# Antibody variants against holo-[acyl-carrier-protein] synthase

Target, holo-[acyl-carrier-protein] synthase from Veillonellaceae: MRCGIDIVQISRIEDMSMNHEKSLSRFFTEREIMYCRQRVRGQYASLAGIFAAKEAFFKALGTGFRKGKWTEVEIDHTDMGAPFFVFYGYYNQTAMALSGYMPALSISHDGDYAVAQVVWEIS

Starting antibody Fv (chains numbered sequentially; H: marks heavy, L: light, and target residues have no prefix): VH: QITLKESGPTLVKPTQTLTLTCTFSGFSLSTYGVRVSWIRQPPGKALEWLASIFSDDEKYNNPSLKSRLTVTKDTSKNQVVLTMTNMDPVDTATYYCARGEDKELYEGAFDVWGQGTLVTVSS VL: DIQMTQSPSSLSTSVGDRVTITCRASQGEDYDIAWYQQKPGKAPKLLIYADSYLFSGVASRFSGSGSGTDFTFTISSLQPEDVATYFCQQADPDGSTFGQGTKLEIK

In silico complex, binder last:
């Protein structure tokens, strides 16, 4: 069993979107950005939750972000709105080498903070 | 306060092996996302990254010098050691150790540097 | 291998002037650029990371921008203490490449 947790200030992500636009495309896939923008009032909270999810994943991995790109770790949502990971490239290979199970993910936010937790059964 | 300091010989003969020690305080190399790296600078020239060692003991060497470099750590002593074989006069440079913290937006940057040590390779 | 080319190699200008230094990557990718100041006999000092973020404690007259292969470092109003050599870095956790430097002087 591995776990990771991360807390992100929503206002920091708002600042990134407004003042550091290149950083937005570095950390988020086009699908993630489109998903969050459709949530007019909640777009920065949603982005912060996704950012926290990626950080929590890198903590559960143990190495942190090392190689590859942040966009190789994508958060998608079920029809019911539950978040889950989609991996590409280097992080798909790394995740598959570590476990046959996908990491479990939960995201929540309140006030100016978003939190994500990863729980990962290792096989 | 975070500090790093390089120590070792200041004069080395051609073909000899250089061993430099980086002793640091104010942080631990067992902390998630932390790395210590070696960078050199020949007099009047550009900085050149040599090697990095991460908190999880993963190591990366500059490909142009790969076979000549070994980097190790002793987390209990807060030390990182660089060994560089077959020294040549062109390797005359100031050698720095530096800290990186690969979380959030800091990936790859070096936020704290040692004062550096000049190593001269001469007969 | 990525090469970082800085321009100009040296620059002499007056206190209060706007200073612009550019850094070009030989290949286009989504790497972060960091900028460092180095005074003679001293270690480099981080000024800008992730292209445009100001490092803690660094004066607000320093800024960075750019994307793709072209990056810019700016001093909005040159101060006497800004006399130094400035380096860009393609910042990568598992490797790194520095530009050749830009020596900045006051005329």

Binding was never measured; every structure and outcome here came from a structure prediction model.

1. Histidine in place of H:Glu104 (CDR-H3), with threonine in place of L:Tyr53 (CDR-L2), was predicted to bind far worse. The glutamate had formed a salt bridge with the target's Arg12 and a backbone hydrogen bond to Glu55, while the tyrosine lay against His20. The mutant could not be placed reliably; losing either the charge or the ring may have contributed.

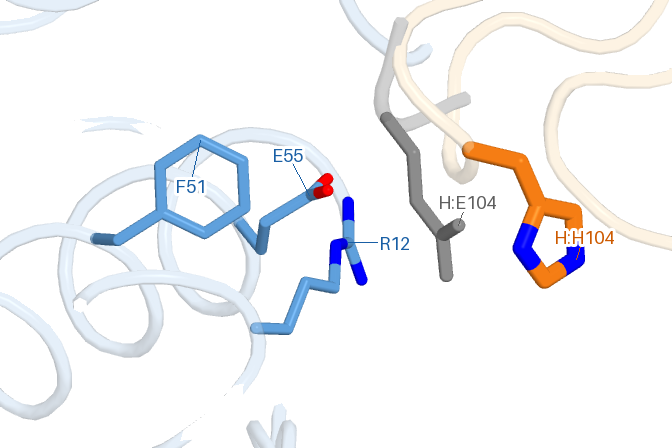
Histidine in place of H:Glu104 near Arg12, Phe51 and Glu55, with the old side chain gray, the new one orange and target residues blue. These views use one predicted model apiece and draw its polar contacts as dashes; the discussion ignores those that don't recur across predictions.

2. Leucine in place of L:Asp94 (CDR-L3) ranked lower. The aspartate had only grazed Arg66 and Lys67, and the mutant's position was uncertain. An acid probably suited this basic target loop better than a hydrocarbon, since charges attract even without close contact.

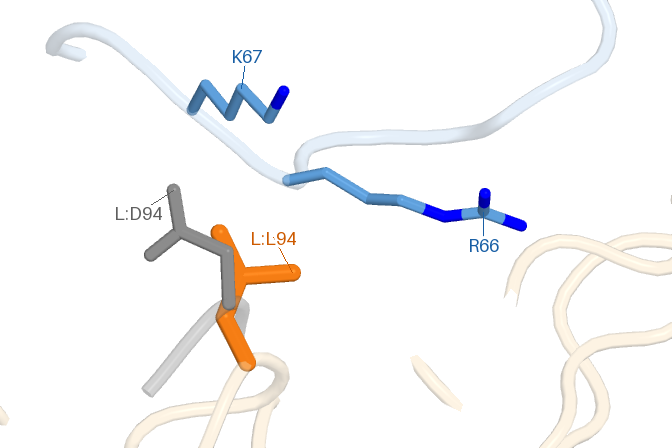
Leucine in place of L:Asp94, near Arg66 and Lys67.

3. Glutamate in place of H:Asp56 (CDR-H2) and glycine in place of L:Ala50 (CDR-L2) made a poorer predicted binder. The aspartate had paired with Arg66, and the alanine had brushed Arg26. No dependable arrangement emerged. The longer acid may have fitted badly, or glycine may have loosened its loop.

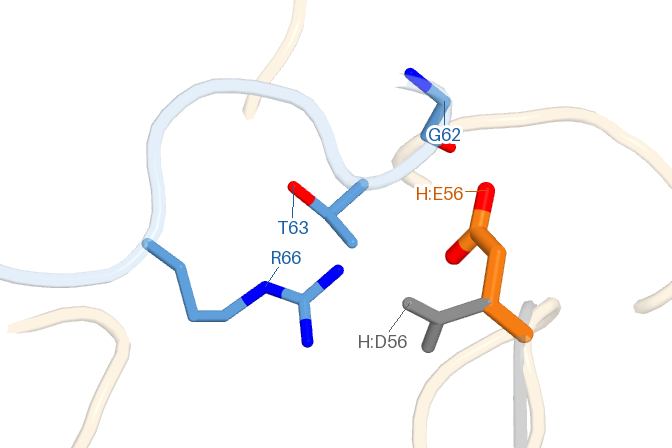
Glutamate in place of H:Asp56, laid onto the parent's pose near Gly62, Thr63 and Arg66.

4. Phenylalanine in place of H:Leu105 (CDR-H3) was predicted to improve binding, and this mutant became the parent sequence. Leucine had rested on Phe27 alone, whereas the ring also reached Arg12, Met16 and Phe51. It probably filled this largely hydrophobic site among the target's helices more completely. Elsewhere, H:Tyr32 gained a hydrogen bond to the Phe58 backbone, and L:Asp30 a salt bridge with Lys69.

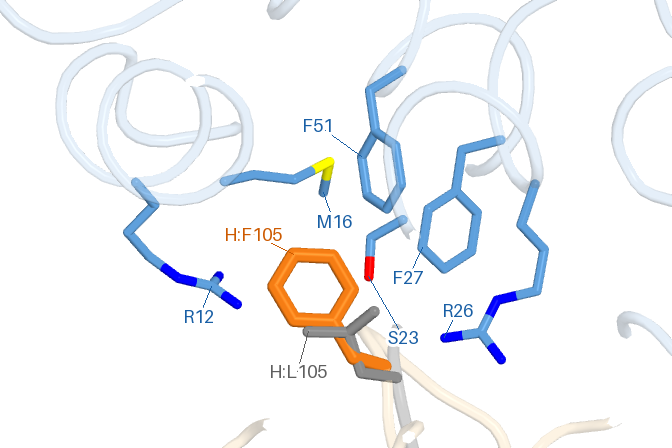
Phenylalanine in place of H:Leu105, among Arg12, Met16, Phe27 and Phe51.

5. Methionine in place of H:Phe105 and serine in place of H:Glu107, both in CDR-H3, ranked about level with the parent sequence and were not kept. Methionine held only Met16, and serine gave up the glutamate's contacts with Phe65 and Trp70. However, neighboring H:Tyr106 now lay against Glu55 and Trp70 and hydrogen-bonded to Glu55, which may have offset the losses.

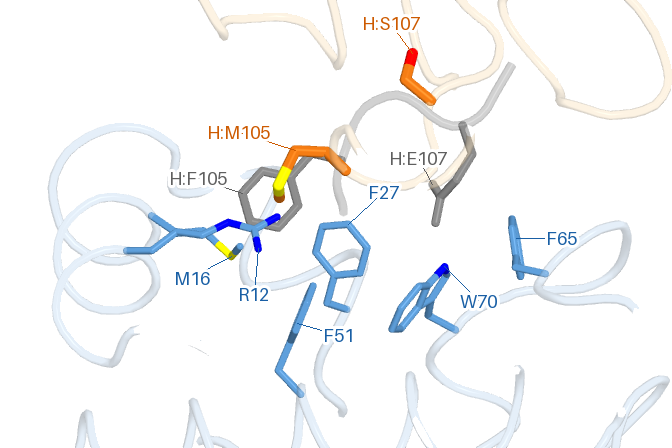
Methionine in place of H:Phe105 and serine in place of H:Glu107, with Met16, Phe27, Phe65 and Trp70.

6. With tryptophan in place of H:Phe54 (CDR-H2) and phenylalanine in place of L:Ser52 (CDR-L2), the mutant was a better predicted binder, and both mutations were carried forward. Tryptophan leaned on Arg66 as the old ring had. At L:52, a hydrogen bond to His20 gave way to packing against Met16 and His20. L:Tyr53 shifted from His20 to Arg12, and L:Tyr49 gained a hydrogen bond to that arginine. Burying more nonpolar surface plausibly helped, though neither mutation was tested alone.

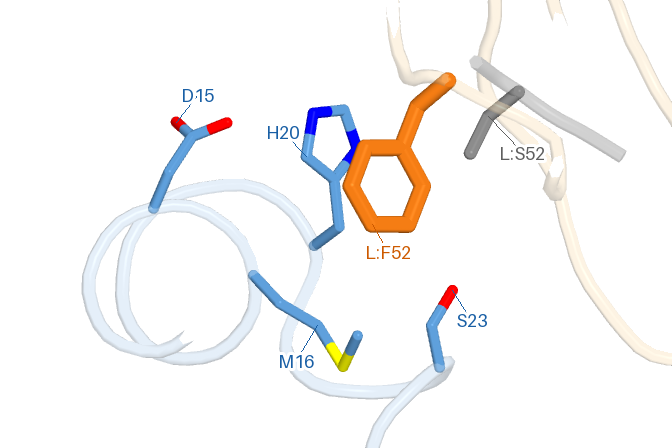
Phenylalanine in place of L:Ser52, near Met16 and His20.

7. Aspartate in place of L:Tyr49, a framework residue, was predicted to impair binding severely. The tyrosine had hydrogen-bonded to Arg12, and the mutant had no trustworthy placement. Although aspartate complements arginine in charge, it may have been too short to span the gap.

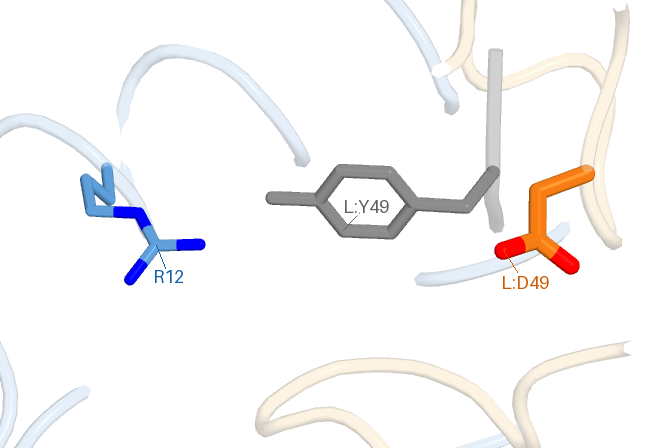
Aspartate in place of L:Tyr49, near Arg12.

8. Aspartate in place of H:Glu107, together with arginine in place of L:Tyr31 (CDR-L1), was predicted to bind worse. In this parent the glutamate had a salt bridge with Arg26 and a hydrogen bond to Trp70; the shorter acid kept neither. The new arginine made a backbone hydrogen bond to Arg26, which tyrosine had scarcely reached, but brought positive charge to a basic patch. H:Phe105 also slipped off Phe27. Any of these could have mattered.

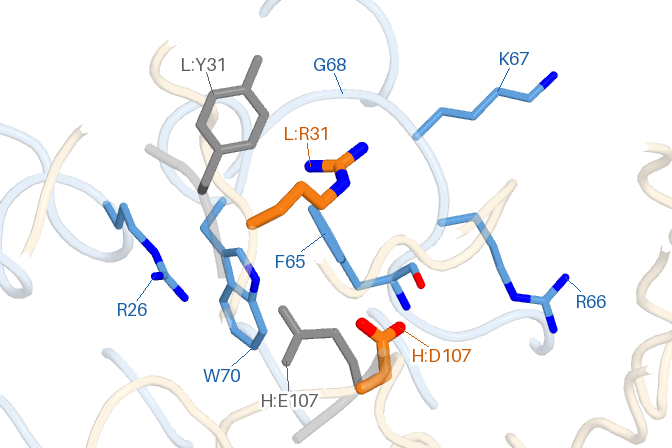
Aspartate in place of H:Glu107 and arginine in place of L:Tyr31, with Arg26, Phe65 and Trp70.

9. Tyrosine in place of H:Glu104 ranked far lower. The glutamate had only skimmed Arg12 and Glu55 in this parent, and the mutant complex was uncertain, so contacts explained little. Its charge or its influence on loop shape may have counted.

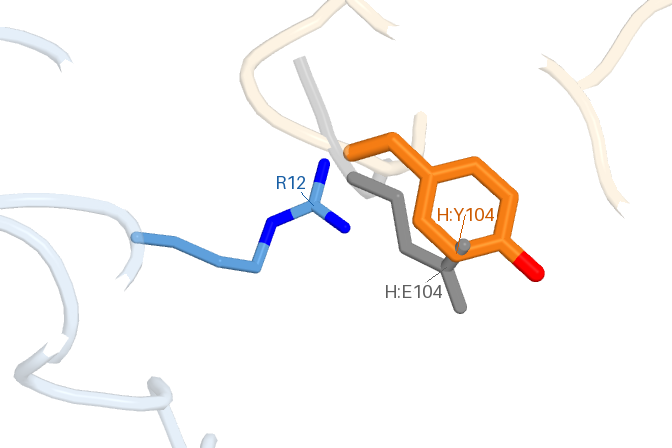
Tyrosine in place of H:Glu104, near Arg12.

10. Leucine in place of H:Asp102 and proline in place of H:Glu104 gave a much poorer predicted binder. The aspartate had hydrogen-bonded to the Phe65 backbone while sitting near the like-charged Glu55. The model found no convincing arrangement. Any relief of repulsion was perhaps outweighed by stripping acids from CDR-H3 or by proline's constraint on the backbone.

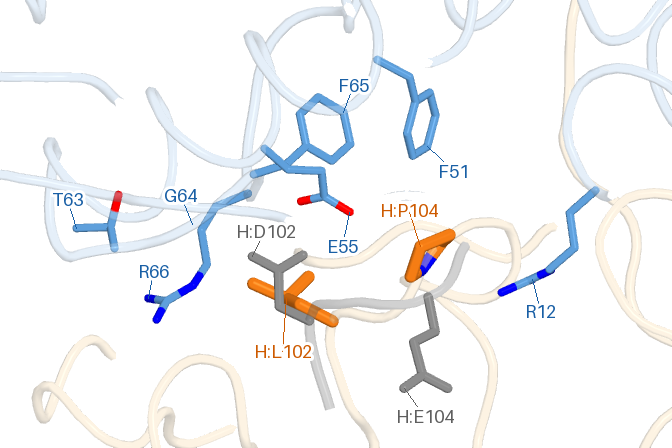
Leucine in place of H:Asp102 and proline in place of H:Glu104, with Arg12, Glu55 and Phe65.

11. Phenylalanine in place of H:Trp54, a reversion, and valine in place of L:Asp51 (CDR-L2) were predicted to improve binding greatly, giving a new parent sequence. The smaller ring still lay on Arg66, and valine, like the aspartate, hardly met the target. Elsewhere, H:Glu58 gained a salt bridge with Lys67 and H:Tyr60 settled against Arg66 and Lys67, while H:Asp102 left both Glu55 and Phe65. The smaller ring may have let CDR-H2 fit the basic loop more closely, but valine's share could not be separated.

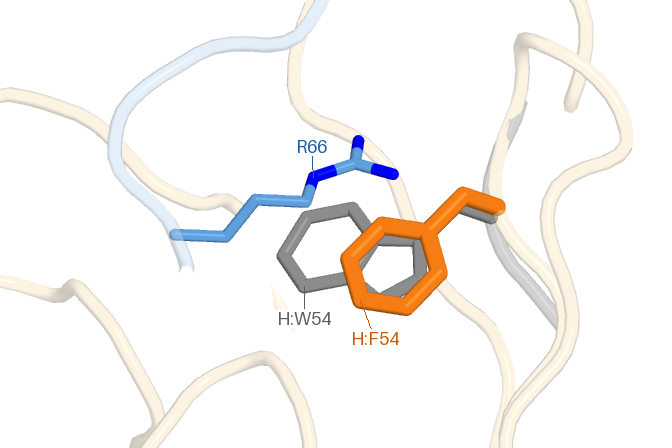
Phenylalanine in place of H:Trp54, beside Arg66.

12. The mutant with glycine in place of H:Glu104 was predicted to bind much worse. The backbone hydrogen bond to Glu55 survived, and the loss of L:Asp94's contact with Lys67 hardly explained so large a drop. As with the other replacements here, lost charge or altered loop conformation was a possible cause.

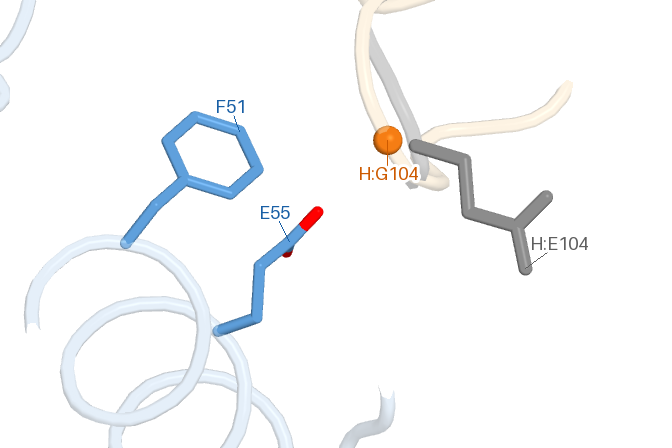
Glycine in place of H:Glu104, near Phe51 and Glu55.

13. Tyrosine in place of H:Phe54 ranked lower. The ring stayed on Arg66, which L:Pro93 now also touched, but H:Glu58 lost Lys67 and H:Tyr60 no longer rested against either basic residue. The added hydroxyl may have disturbed its neighbors' fit.

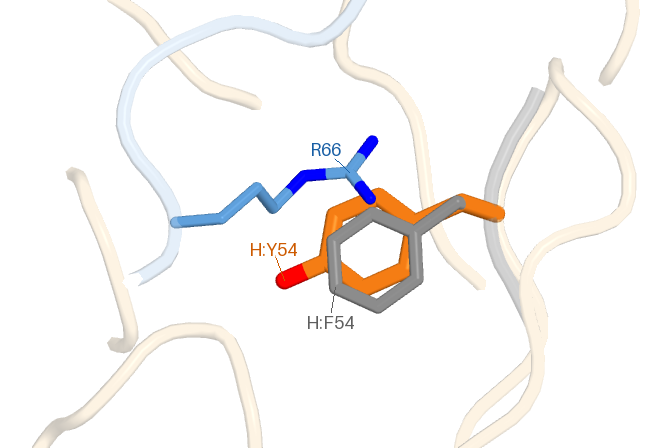
Tyrosine in place of H:Phe54, beside Arg66.

14. Serine in place of L:Pro93 (CDR-L3) produced a far poorer predicted binder. Proline's packing against Phe65 was exchanged for a hydrogen bond to the Arg66 backbone, and L:Asp94 came away from Lys67. H:Asp102 and H:Glu107 also gained hydrogen bonds, but these apparently could not replace proline's nonpolar contact and rigidity.

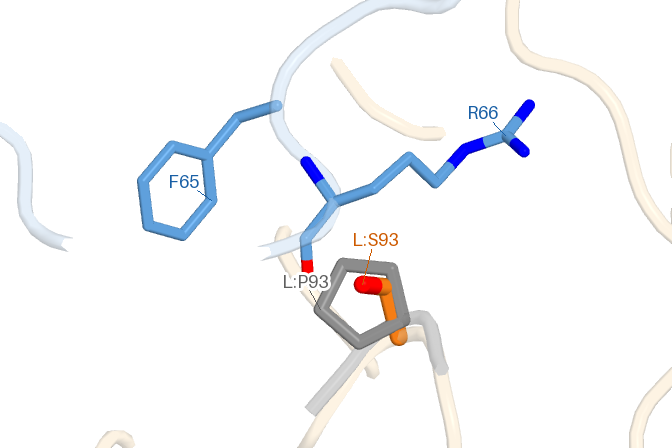
Serine in place of L:Pro93, near Phe65 and Arg66.

15. Tyrosine in place of H:Glu58 (CDR-H2) and valine in place of L:Phe52 were predicted to impair binding sharply. Tyrosine touched Arg66 but could not form the salt bridges to Arg66 and Lys67, and valine kept His20 without reaching Met16. H:Tyr32 also lost its packing against Phe58. Both charge pairing and hydrophobic cover shrank, so either mutation could have been responsible.

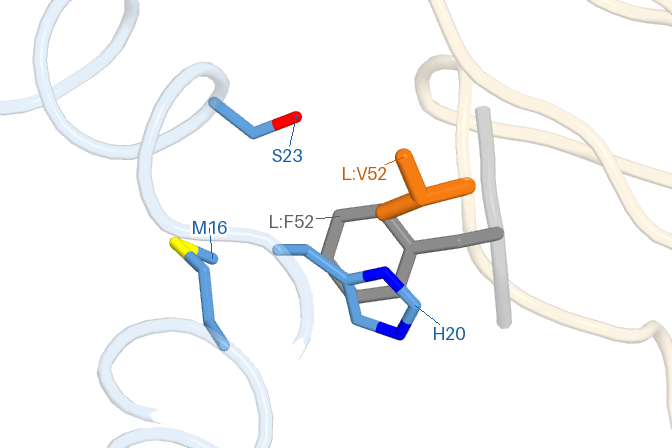
Valine in place of L:Phe52, near Met16, His20 and Ser23.

16. Tyrosine in place of H:Phe54, now with glutamine in place of L:Phe55 (CDR-L2), was predicted to bind worse. Neither residue at L:55 had a lasting target contact. H:Glu58 and H:Tyr60 lost the same contacts as in mutant 13, although H:Glu104 regained its salt bridge with Arg12. The repeated pattern suggested that the tyrosine was enough to explain the decline.

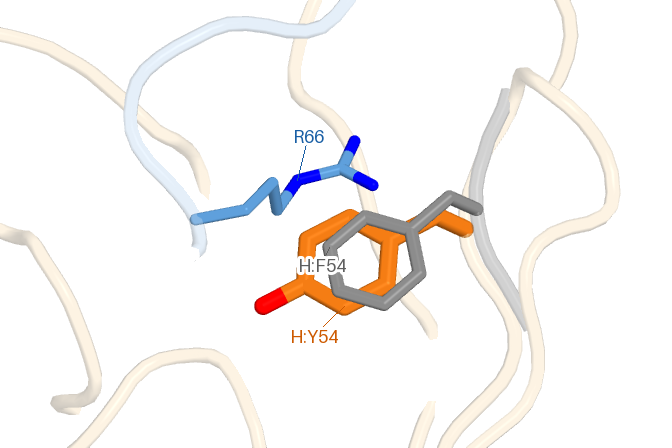
Tyrosine in place of H:Phe54, shown with Arg66.

17. Histidine in place of H:Phe54 left predicted binding essentially unchanged, and the parent sequence was retained. Histidine both lay against Arg66 and hydrogen-bonded to it, while H:Tyr60 lost that arginine. The neighbors' contacts with Lys67 survived, perhaps explaining why histidine was tolerated better than tyrosine.

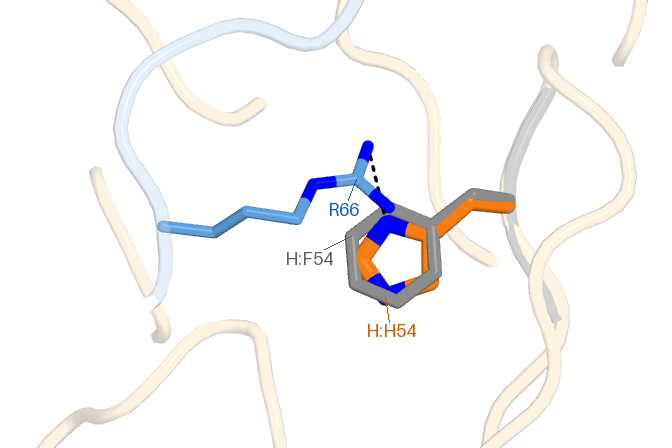
Histidine in place of H:Phe54, beside Arg66.

Mutant 11 was the best design and ranked far higher than the start. It carried phenylalanine in place of H:Leu105, valine in place of L:Asp51 and phenylalanine in place of L:Ser52, and its interface was modelled with confidence.

Final sequence: VH: QITLKESGPTLVKPTQTLTLTCTFSGFSLSTYGVRVSWIRQPPGKALEWLASIFSDDEKYNNPSLKSRLTVTKDTSKNQVVLTMTNMDPVDTATYYCARGEDKEFYEGAFDVWGQGTLVTVSS VL: DIQMTQSPSSLSTSVGDRVTITCRASQGEDYDIAWYQQKPGKAPKLLIYAVFYLFSGVASRFSGSGSGTDFTFTISSLQPEDVATYFCQQADPDGSTFGQGTKLEIK

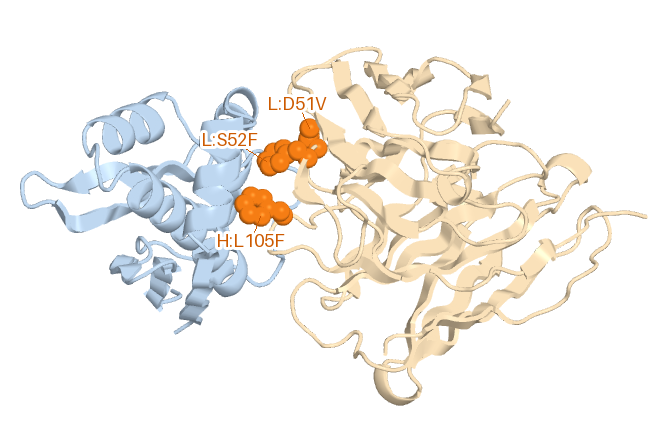
The final complex, with the target pale blue, the binder pale orange and side chains that differ from the start as orange spheres.

Against the target's helices, the predictions favored aromatic side chains. Phenylalanine at H:105, the only mutation that ranked higher on its own, met Arg12, Ile13, Met16, Phe27 and Phe51. Phenylalanine at L:52 covered Met16 and the loop residue His20, though its support came from paired mutations. Tyrosines at L:49 and L:53 held Arg12, and H:Tyr32 lay against Phe58 and Lys59. An acid, L:Asp32, paired with Arg26.

Along the target loop from Phe65 to Lys67, the predictions favored acids at H:56, H:58 and L:94, tyrosine at H:60, proline at L:93, and phenylalanine or histidine at H:54. They argued against tyrosine at H:54, a short acid at L:49, trading L:Pro93 for a polar serine, and removing acids near Arg66 and Lys67. They strongly favored keeping glutamate at H:104, where every mutant ranked far lower despite that residue's modest contacts.